Shaping a minibinder against a lactate dehydrogenase complex protein

An exposed β-strand offers backbone hydrogen bonds that water can satisfy as readily as a protein can. A binder must therefore both pair with the strand and fit the mixture of nonpolar and charged side chains around it. This was the problem posed by a site on the L-lactate dehydrogenase complex protein LldG/LldF from Rhodobacterales.

Target sequence: MSARDRILSRIRRATAQGRDEAERREGVRARLAAAGRQTAPTPAGARTPPEAHLAQFEDKLRAVDATVSHVPRLADLPAALAHELRARNLPPSLRMGEEPAFAALDWAGLEVSRGPGRLEEPAALSRAWFGVAETGTLALLSGPDNPVTLTFLAETHFVALRRADILPGLDELWAALRASGRDARTVNLVTGPSRSADIGQVLQLGAHGPVALHVFVIDD

Starting minibinder, 87 residues: DRLTINHFIGGKVFKDGLYDYTAQIVIEKDGDDVTVTVKIKNPPKEIEKTFTKVSADYVPDVKVTYDKVKVTIFDEDGKVFEVTLDN

Structure prediction before any mutation:
Amino acid sequence: MSARDRILSRIRRATAQGRDEAERREGVRARLAAAGRQTAPTPAGARTPPEAHLAQFEDKLRAVDATVSHVPRLADLPAALAHELRARNLPPSLRMGEEPAFAALDWAGLEVSRGPGRLEEPAALSRAWFGVAETGTLALLSGPDNPVTLTFLAETHFVALRRADILPGLDELWAALRASGRDARTVNLVTGPSRSADIGQVLQLGAHGPVALHVFVIDD
Amino acid sequence: DRLTINHFIGGKVFKDGLYDYTAQIVIEKDGDDVTVTVKIKNPPKEIEKTFTKVSADYVPDVKVTYDKVKVTIFDEDGKVFEVTLDN
């Protein structure tokens, strides 16, 4: 069997399995819920009321040398970003991916470019799909919407995260990722600012100053 | 049939310097087999383990601390598979 034939056979199997996937996902979720109740204690963050999850998340972000601010509505994000760029003495320019939520916003006061991250980019913007309160971790799904290099190559990484998407712990994260229906082959978990991207195909020893991470929590 | 999880931990100042910690977890299902590869960077280490008789669906759980990476696979039959890489 040729390599081409093996590849085509894998594609056909994946398509057939996709038709049954909703039922199988529910079975796996039920087994995980039962296993969790039987074997693992609930993490302290998982029992915290929703308002306390936000406070815990912010405390954990600050403990890993990230900063956080609140934005009332997603539509207010460009103005908040422009303010942060000025406060940090950065140019009014921004690199982002093809995230649909950002495409509808009014970026008129900023010079926006789109695509993967680049060296010497002053600022990049990503959307986090979820936040994890227990650890101060951001979950970013890779793709054209959110190229992974945005996380590593700009001097300042800005992340937008909806308040409602702050989850208690990692168990809740994995459940929410499965439930979202997005077909993501790569999940990037970010805890604190990072200057290194030399796992896999991204290899650059940087002479960067400290990588800064700022999270905009969108309250609406 | 392939899931990649990149976990990036940075912004920490360790007593002897500032550095990032990166873990990459690749989970690849081929038939009833699931192969889990865990790579860390500082120091560079890698482990690979293949689990057999894993059902068609599985759910990963990945926990990363500065000193270890623990990957647990739960399959739809309730089986649990685990690998740990110490840093």

All structures and changes in binding described here were computed, and none was measured in the laboratory.

In the starting model, the binder's first strand paired with the target from Arg185 to Thr191, while its fifth strand lay against the target helix bearing Trp174 and Arg178. Each variant was made from, and compared with, the best design so far, called the reference.

The first variant carried Pro60→Ile, in the fifth strand, where the proline rested against target Trp174. Predicted affinity for the target worsened greatly. The binder could no longer be placed reliably, perhaps because the compact proline ring had set a local shape that isoleucine could not reproduce.

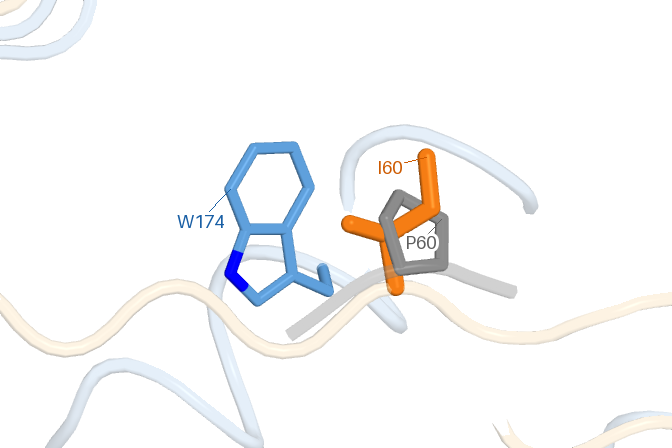
Pro60→Ile near target Trp174, laid onto the earlier pose, with the old side chain gray, the new one orange and target residues blue. Dashes in these pictures mark polar contacts in a single prediction; some don't hold up in repeat predictions, and the text doesn't count them.

Asp1→Leu changed the binder's amino terminus, which had no steady contact with the target. The modelled interaction gained strength, and this variant became the reference. Leu1 made no steady contact either, so local contacts did not explain the gain. The pose shifted, however: binder Leu3 met target Leu177, and binder Phe8 exchanged target Asn188 for Ser194.

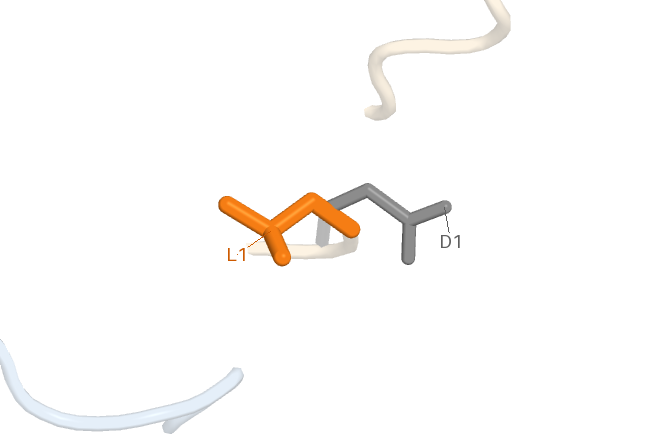
Asp1→Leu, with the old binder laid onto the new pose.

Ile5→Met and Tyr58→Trp were made together. Ile5, in the first strand, nestled against target Trp174 and Leu189, while Tyr58, in the fifth, grazed target Arg178. The variant behaved in the prediction as a severely compromised binder. No dependable pose emerged. Flexible methionine may have fitted poorly, or tryptophan may have been too bulky, but their effects could not be separated.

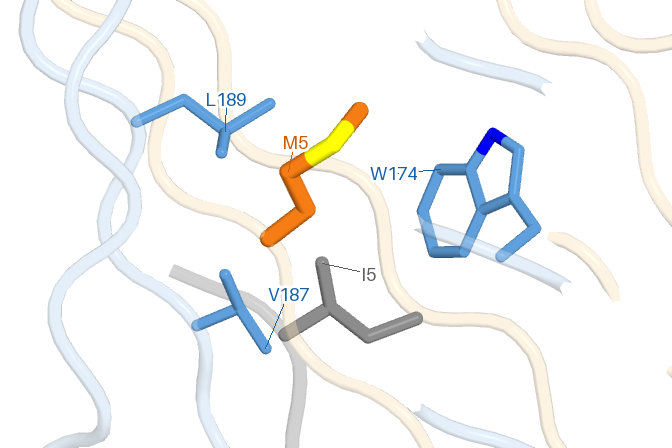
Ile5→Met among target Trp174, Val187 and Leu189.

Leu3→Phe enlarged a first-strand side chain that lay against target Leu177. Computationally, this variant bound unfavorably compared with the reference. Phenylalanine still met Leu177, but the pose shifted, suggesting that the rigid ring was harder to accommodate than leucine.

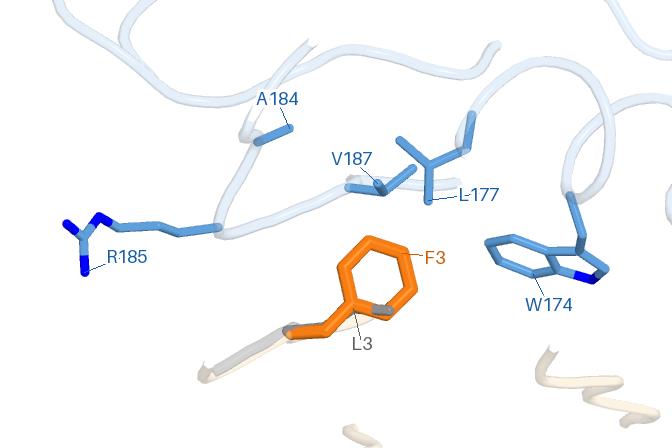
Leu3→Phe with target Trp174, Leu177, Ala184, Arg185 and Val187.

Ile9→Ser altered the end of the first strand, where isoleucine brushed target Thr191. Predicted affinity fell sharply. The binder had no reliable placement, which hinted that Ile9 supported the local structure more than its light contact implied.

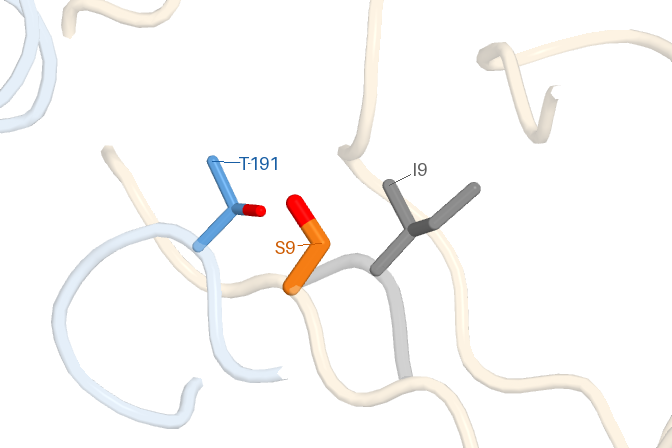
Ile9→Ser beside target Thr191.

Thr4→Asn lay within the paired strand, where threonine formed backbone hydrogen bonds with target Arg185 and Val187 and leaned on Thr186. The modelled interaction lost much of its strength, and the pose became uncertain. Threonine's β-branched side chain favors an extended backbone more than asparagine does, so the mutation probably undermined the pairing.

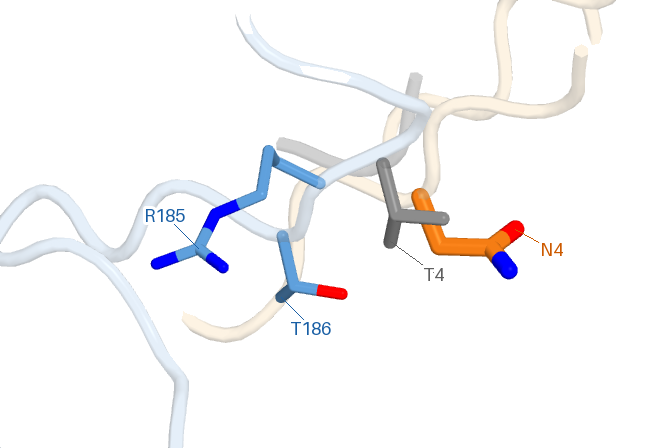
Thr4→Asn beside target Arg185 and Thr186.

Pro60→Ile was next combined with Phe74→Ile. In this reference Pro60 only skimmed target Trp174, and Phe74, in the sixth strand, had no steady target contact. The variant behaved as a far poorer binder in the calculation and could not be positioned with confidence. The proline mutation had been damaging alone and may have sufficed here, leaving the role of Phe74 unresolved.

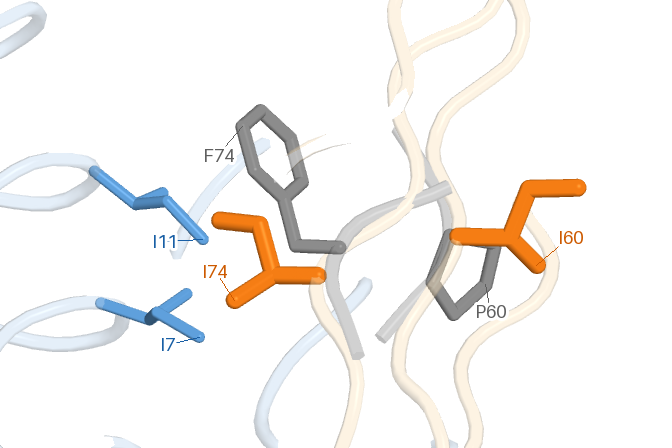
Phe74→Ile and Pro60→Ile, with target Ile7 and Ile11.

Ile9→Thr kept a β-branch at the position that brushed target Thr191. Computationally, this variant bound very unfavorably compared with the reference, with no trustworthy pose. Branching alone was apparently insufficient, since threonine, a small polar residue like serine, fared similarly.

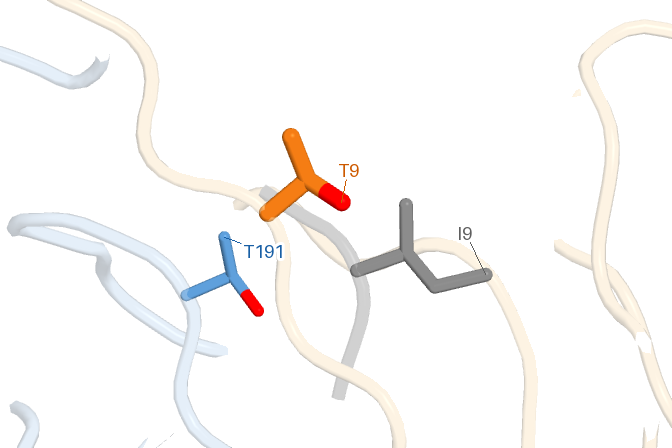
Ile9→Thr beside target Thr191.

Ile5→Trp put a large aromatic group where isoleucine met target Trp174 and Leu189. Predicted affinity worsened greatly. No well-defined complex resulted, plausibly because the indole could not fit between the target's helix and strand without displacing the binder.

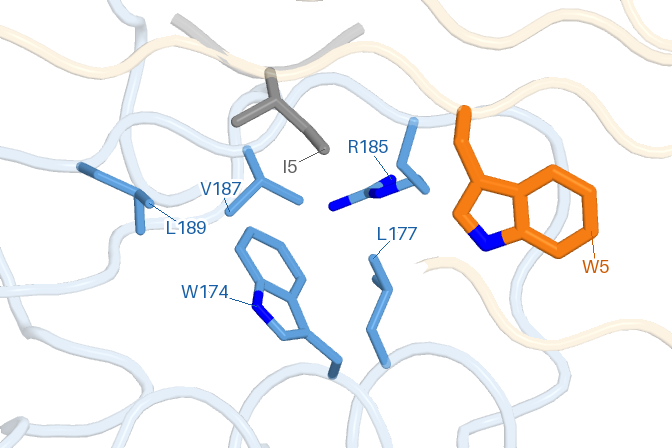
Ile5→Trp with target Trp174, Leu177, Arg185, Val187 and Leu189.

Gly11→Glu and Leu18→Val changed two loop residues. Gly11 lightly touched target Pro193 and Arg195, and Leu18 grazed target Arg195 and Ser196. The modelled interaction was far weaker than that of the reference, and its geometry was unresolved. The loop may have needed glycine's backbone freedom, although neither mutation was tested alone.

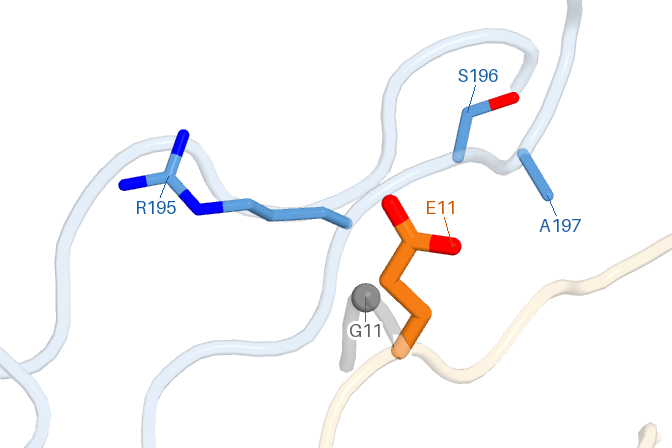
Gly11→Glu near target Arg195, Ser196 and Ala197.

Phe8→Val shortened a first-strand residue that contacted target Phe152, Pro193, Ser194 and Gly209 and formed backbone hydrogen bonds with Leu189 and Thr191. The variant was predicted to be a badly compromised binder. Valine kept the backbone bonds and the contact with Phe152 but lost the rest. As the pose shifted, binder Asn6 reached target Ile199 and binder Gly11 hydrogen-bonded to target Pro193, while binder Leu3 left target Leu177. The new contacts apparently could not replace the broad surface covered by the ring.

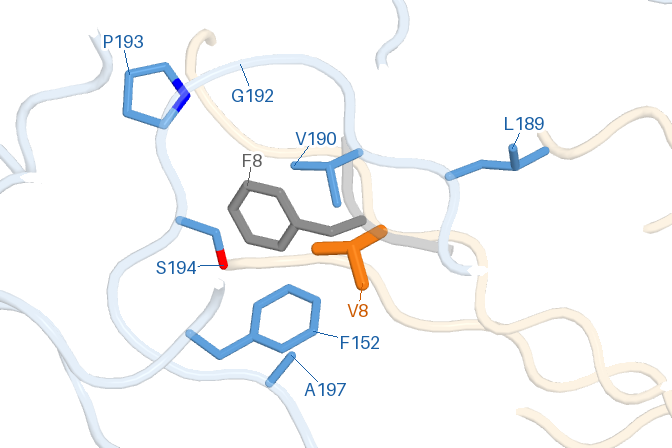
Phe8→Val with nearby target residues, including Phe152, Leu189, Pro193 and Ser194.

Leu1→Asp and Lys41→Ser restored the original terminus and shortened a loop side chain. Leu1 had no steady target contact, and Lys41 just reached target Ala207. Computationally, the variant bound favorably compared with the reference, and both mutations were carried forward. In the shifted pose, Ser41 settled against target Val202 and Asp1 grazed target Arg185, while binder Leu3 lost target Leu177. This design differed from the start only at position 41 and outranked a design that had already surpassed the start, which pointed to the serine. A small, uncharged residue probably suited nonpolar Val202 better than lysine did.

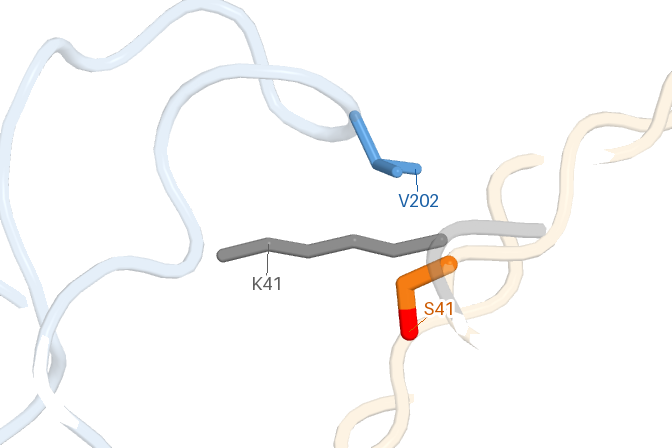
Lys41→Ser beside target Val202.

Asp77→Phe replaced a loop residue that made no lasting contact with the target. Predicted affinity was roughly maintained, and the reference was kept. The pose shifted and Phe77 brushed target Arg10, apparently too lightly to matter.

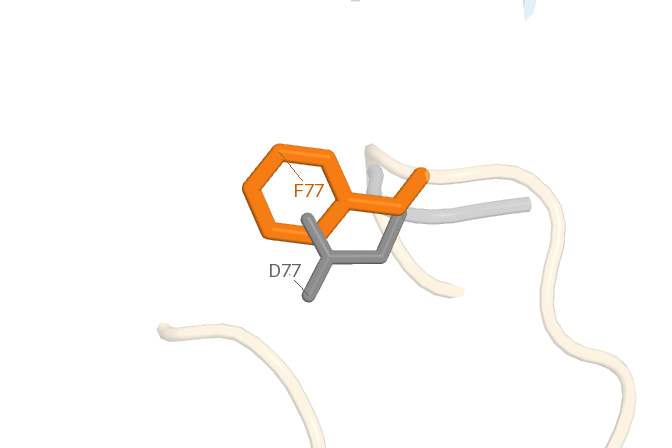
Asp77→Phe, with the old binder laid onto the new pose.

Lys39→Met, in the third strand, was paired with Glu76→Arg, in a loop. Neither original residue steadily touched the target in the reference. The modelled interaction lost a great deal of strength. The binder adopted a different pose, with Met39 against target Ile11 and Arg12, and Arg76 close to target Arg178. Repulsion between Arg76 and Arg178, or a competing nonpolar contact from methionine, could have contributed, but neither was isolated.

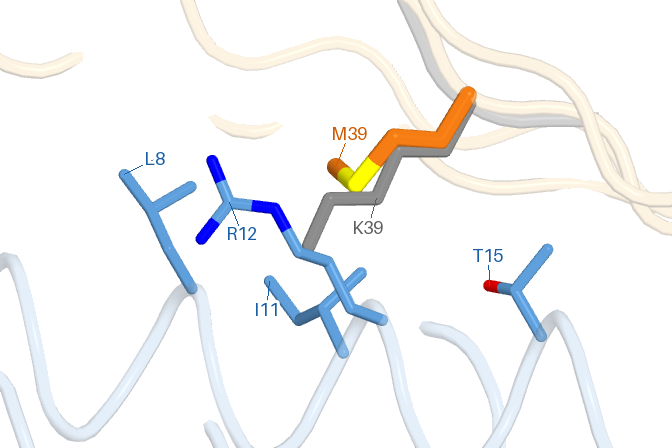
Lys39→Met with target Leu8, Ile11, Arg12 and Thr15.

Ile9→Gln placed a longer polar side chain where isoleucine brushed target Thr191. In the prediction, the variant behaved as a binder about equivalent to the reference, and it was not retained. Glutamine lay more fully against Thr191, while the pose shifted and binder His7 lost contact with target Leu189. Set beside serine and threonine, this result suggested that side-chain size mattered more here than polarity.

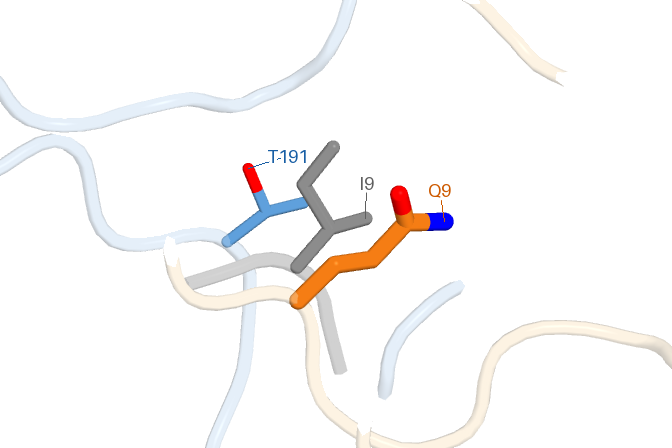
Ile9→Gln beside target Thr191.

Tyr19→Pro changed a loop residue with no steady target contact. Computationally, this variant bound favorably compared with the reference and replaced it. Proline made no steady contact either, but the pose shifted: binder Leu3 regained target Leu177, and binder Lys12 formed a salt bridge with target Asp65. Proline restricts the backbone and may have helped indirectly by holding the loop in a suitable shape.

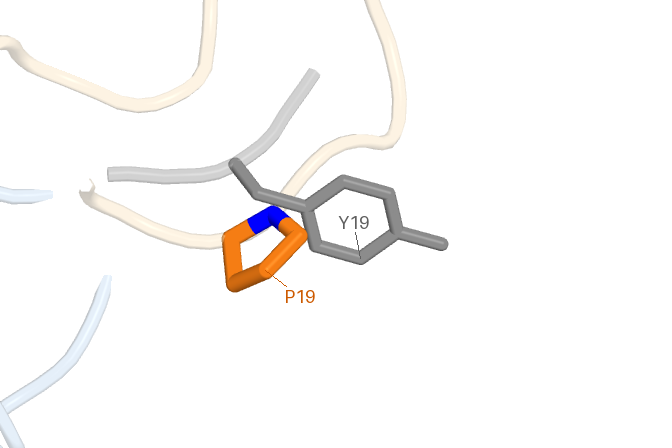
Tyr19→Pro, with no target residue close enough to be drawn.

The best design overall thus differed from the start by Tyr19→Pro and Lys41→Ser. It was predicted to bind far better than the starting design, and its interface was modelled with confidence.

Final sequence: DRLTINHFIGGKVFKDGLPDYTAQIVIEKDGDDVTVTVKISNPPKEIEKTFTKVSADYVPDVKVTYDKVKVTIFDEDGKVFEVTLDN

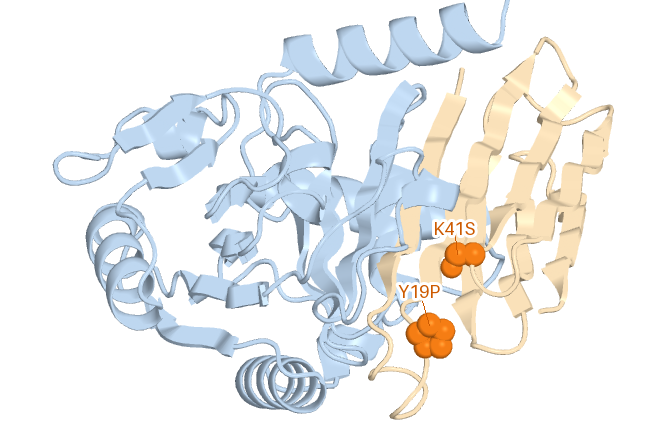
The final complex, with the target pale blue, the binder pale orange and the side chains that differ from the start as orange spheres.

For this target, the predictions favored a binder whose first strand paired with the target backbone from Arg185 to Thr191 and carried closely fitted side chains. The preferred residues were leucine at position 3 against target Leu177, strand-forming threonine at 4 against Thr186, isoleucine at 5 against Trp174 and Leu189, and an aromatic ring at 8 across Phe152, Pro193 and Ser194. Position 9 accepted isoleucine or glutamine. Binder Asn6, His7 and Asp20 supplied hydrogen bonds to target Asn188, Thr191 and the Ser194 loop, respectively, although they were never varied.

Around that strand, the predictions favored proline at binder positions 19 and 60 and a small, neutral serine at 41. They disfavored aromatic bulk at 3 or 5, asparagine at 4, a short side chain at 8 and small hydroxyl-bearing residues at 9. Replacing binder Gly11 or bringing positive charge near target Arg178 also appeared risky, though that evidence came only from paired mutations.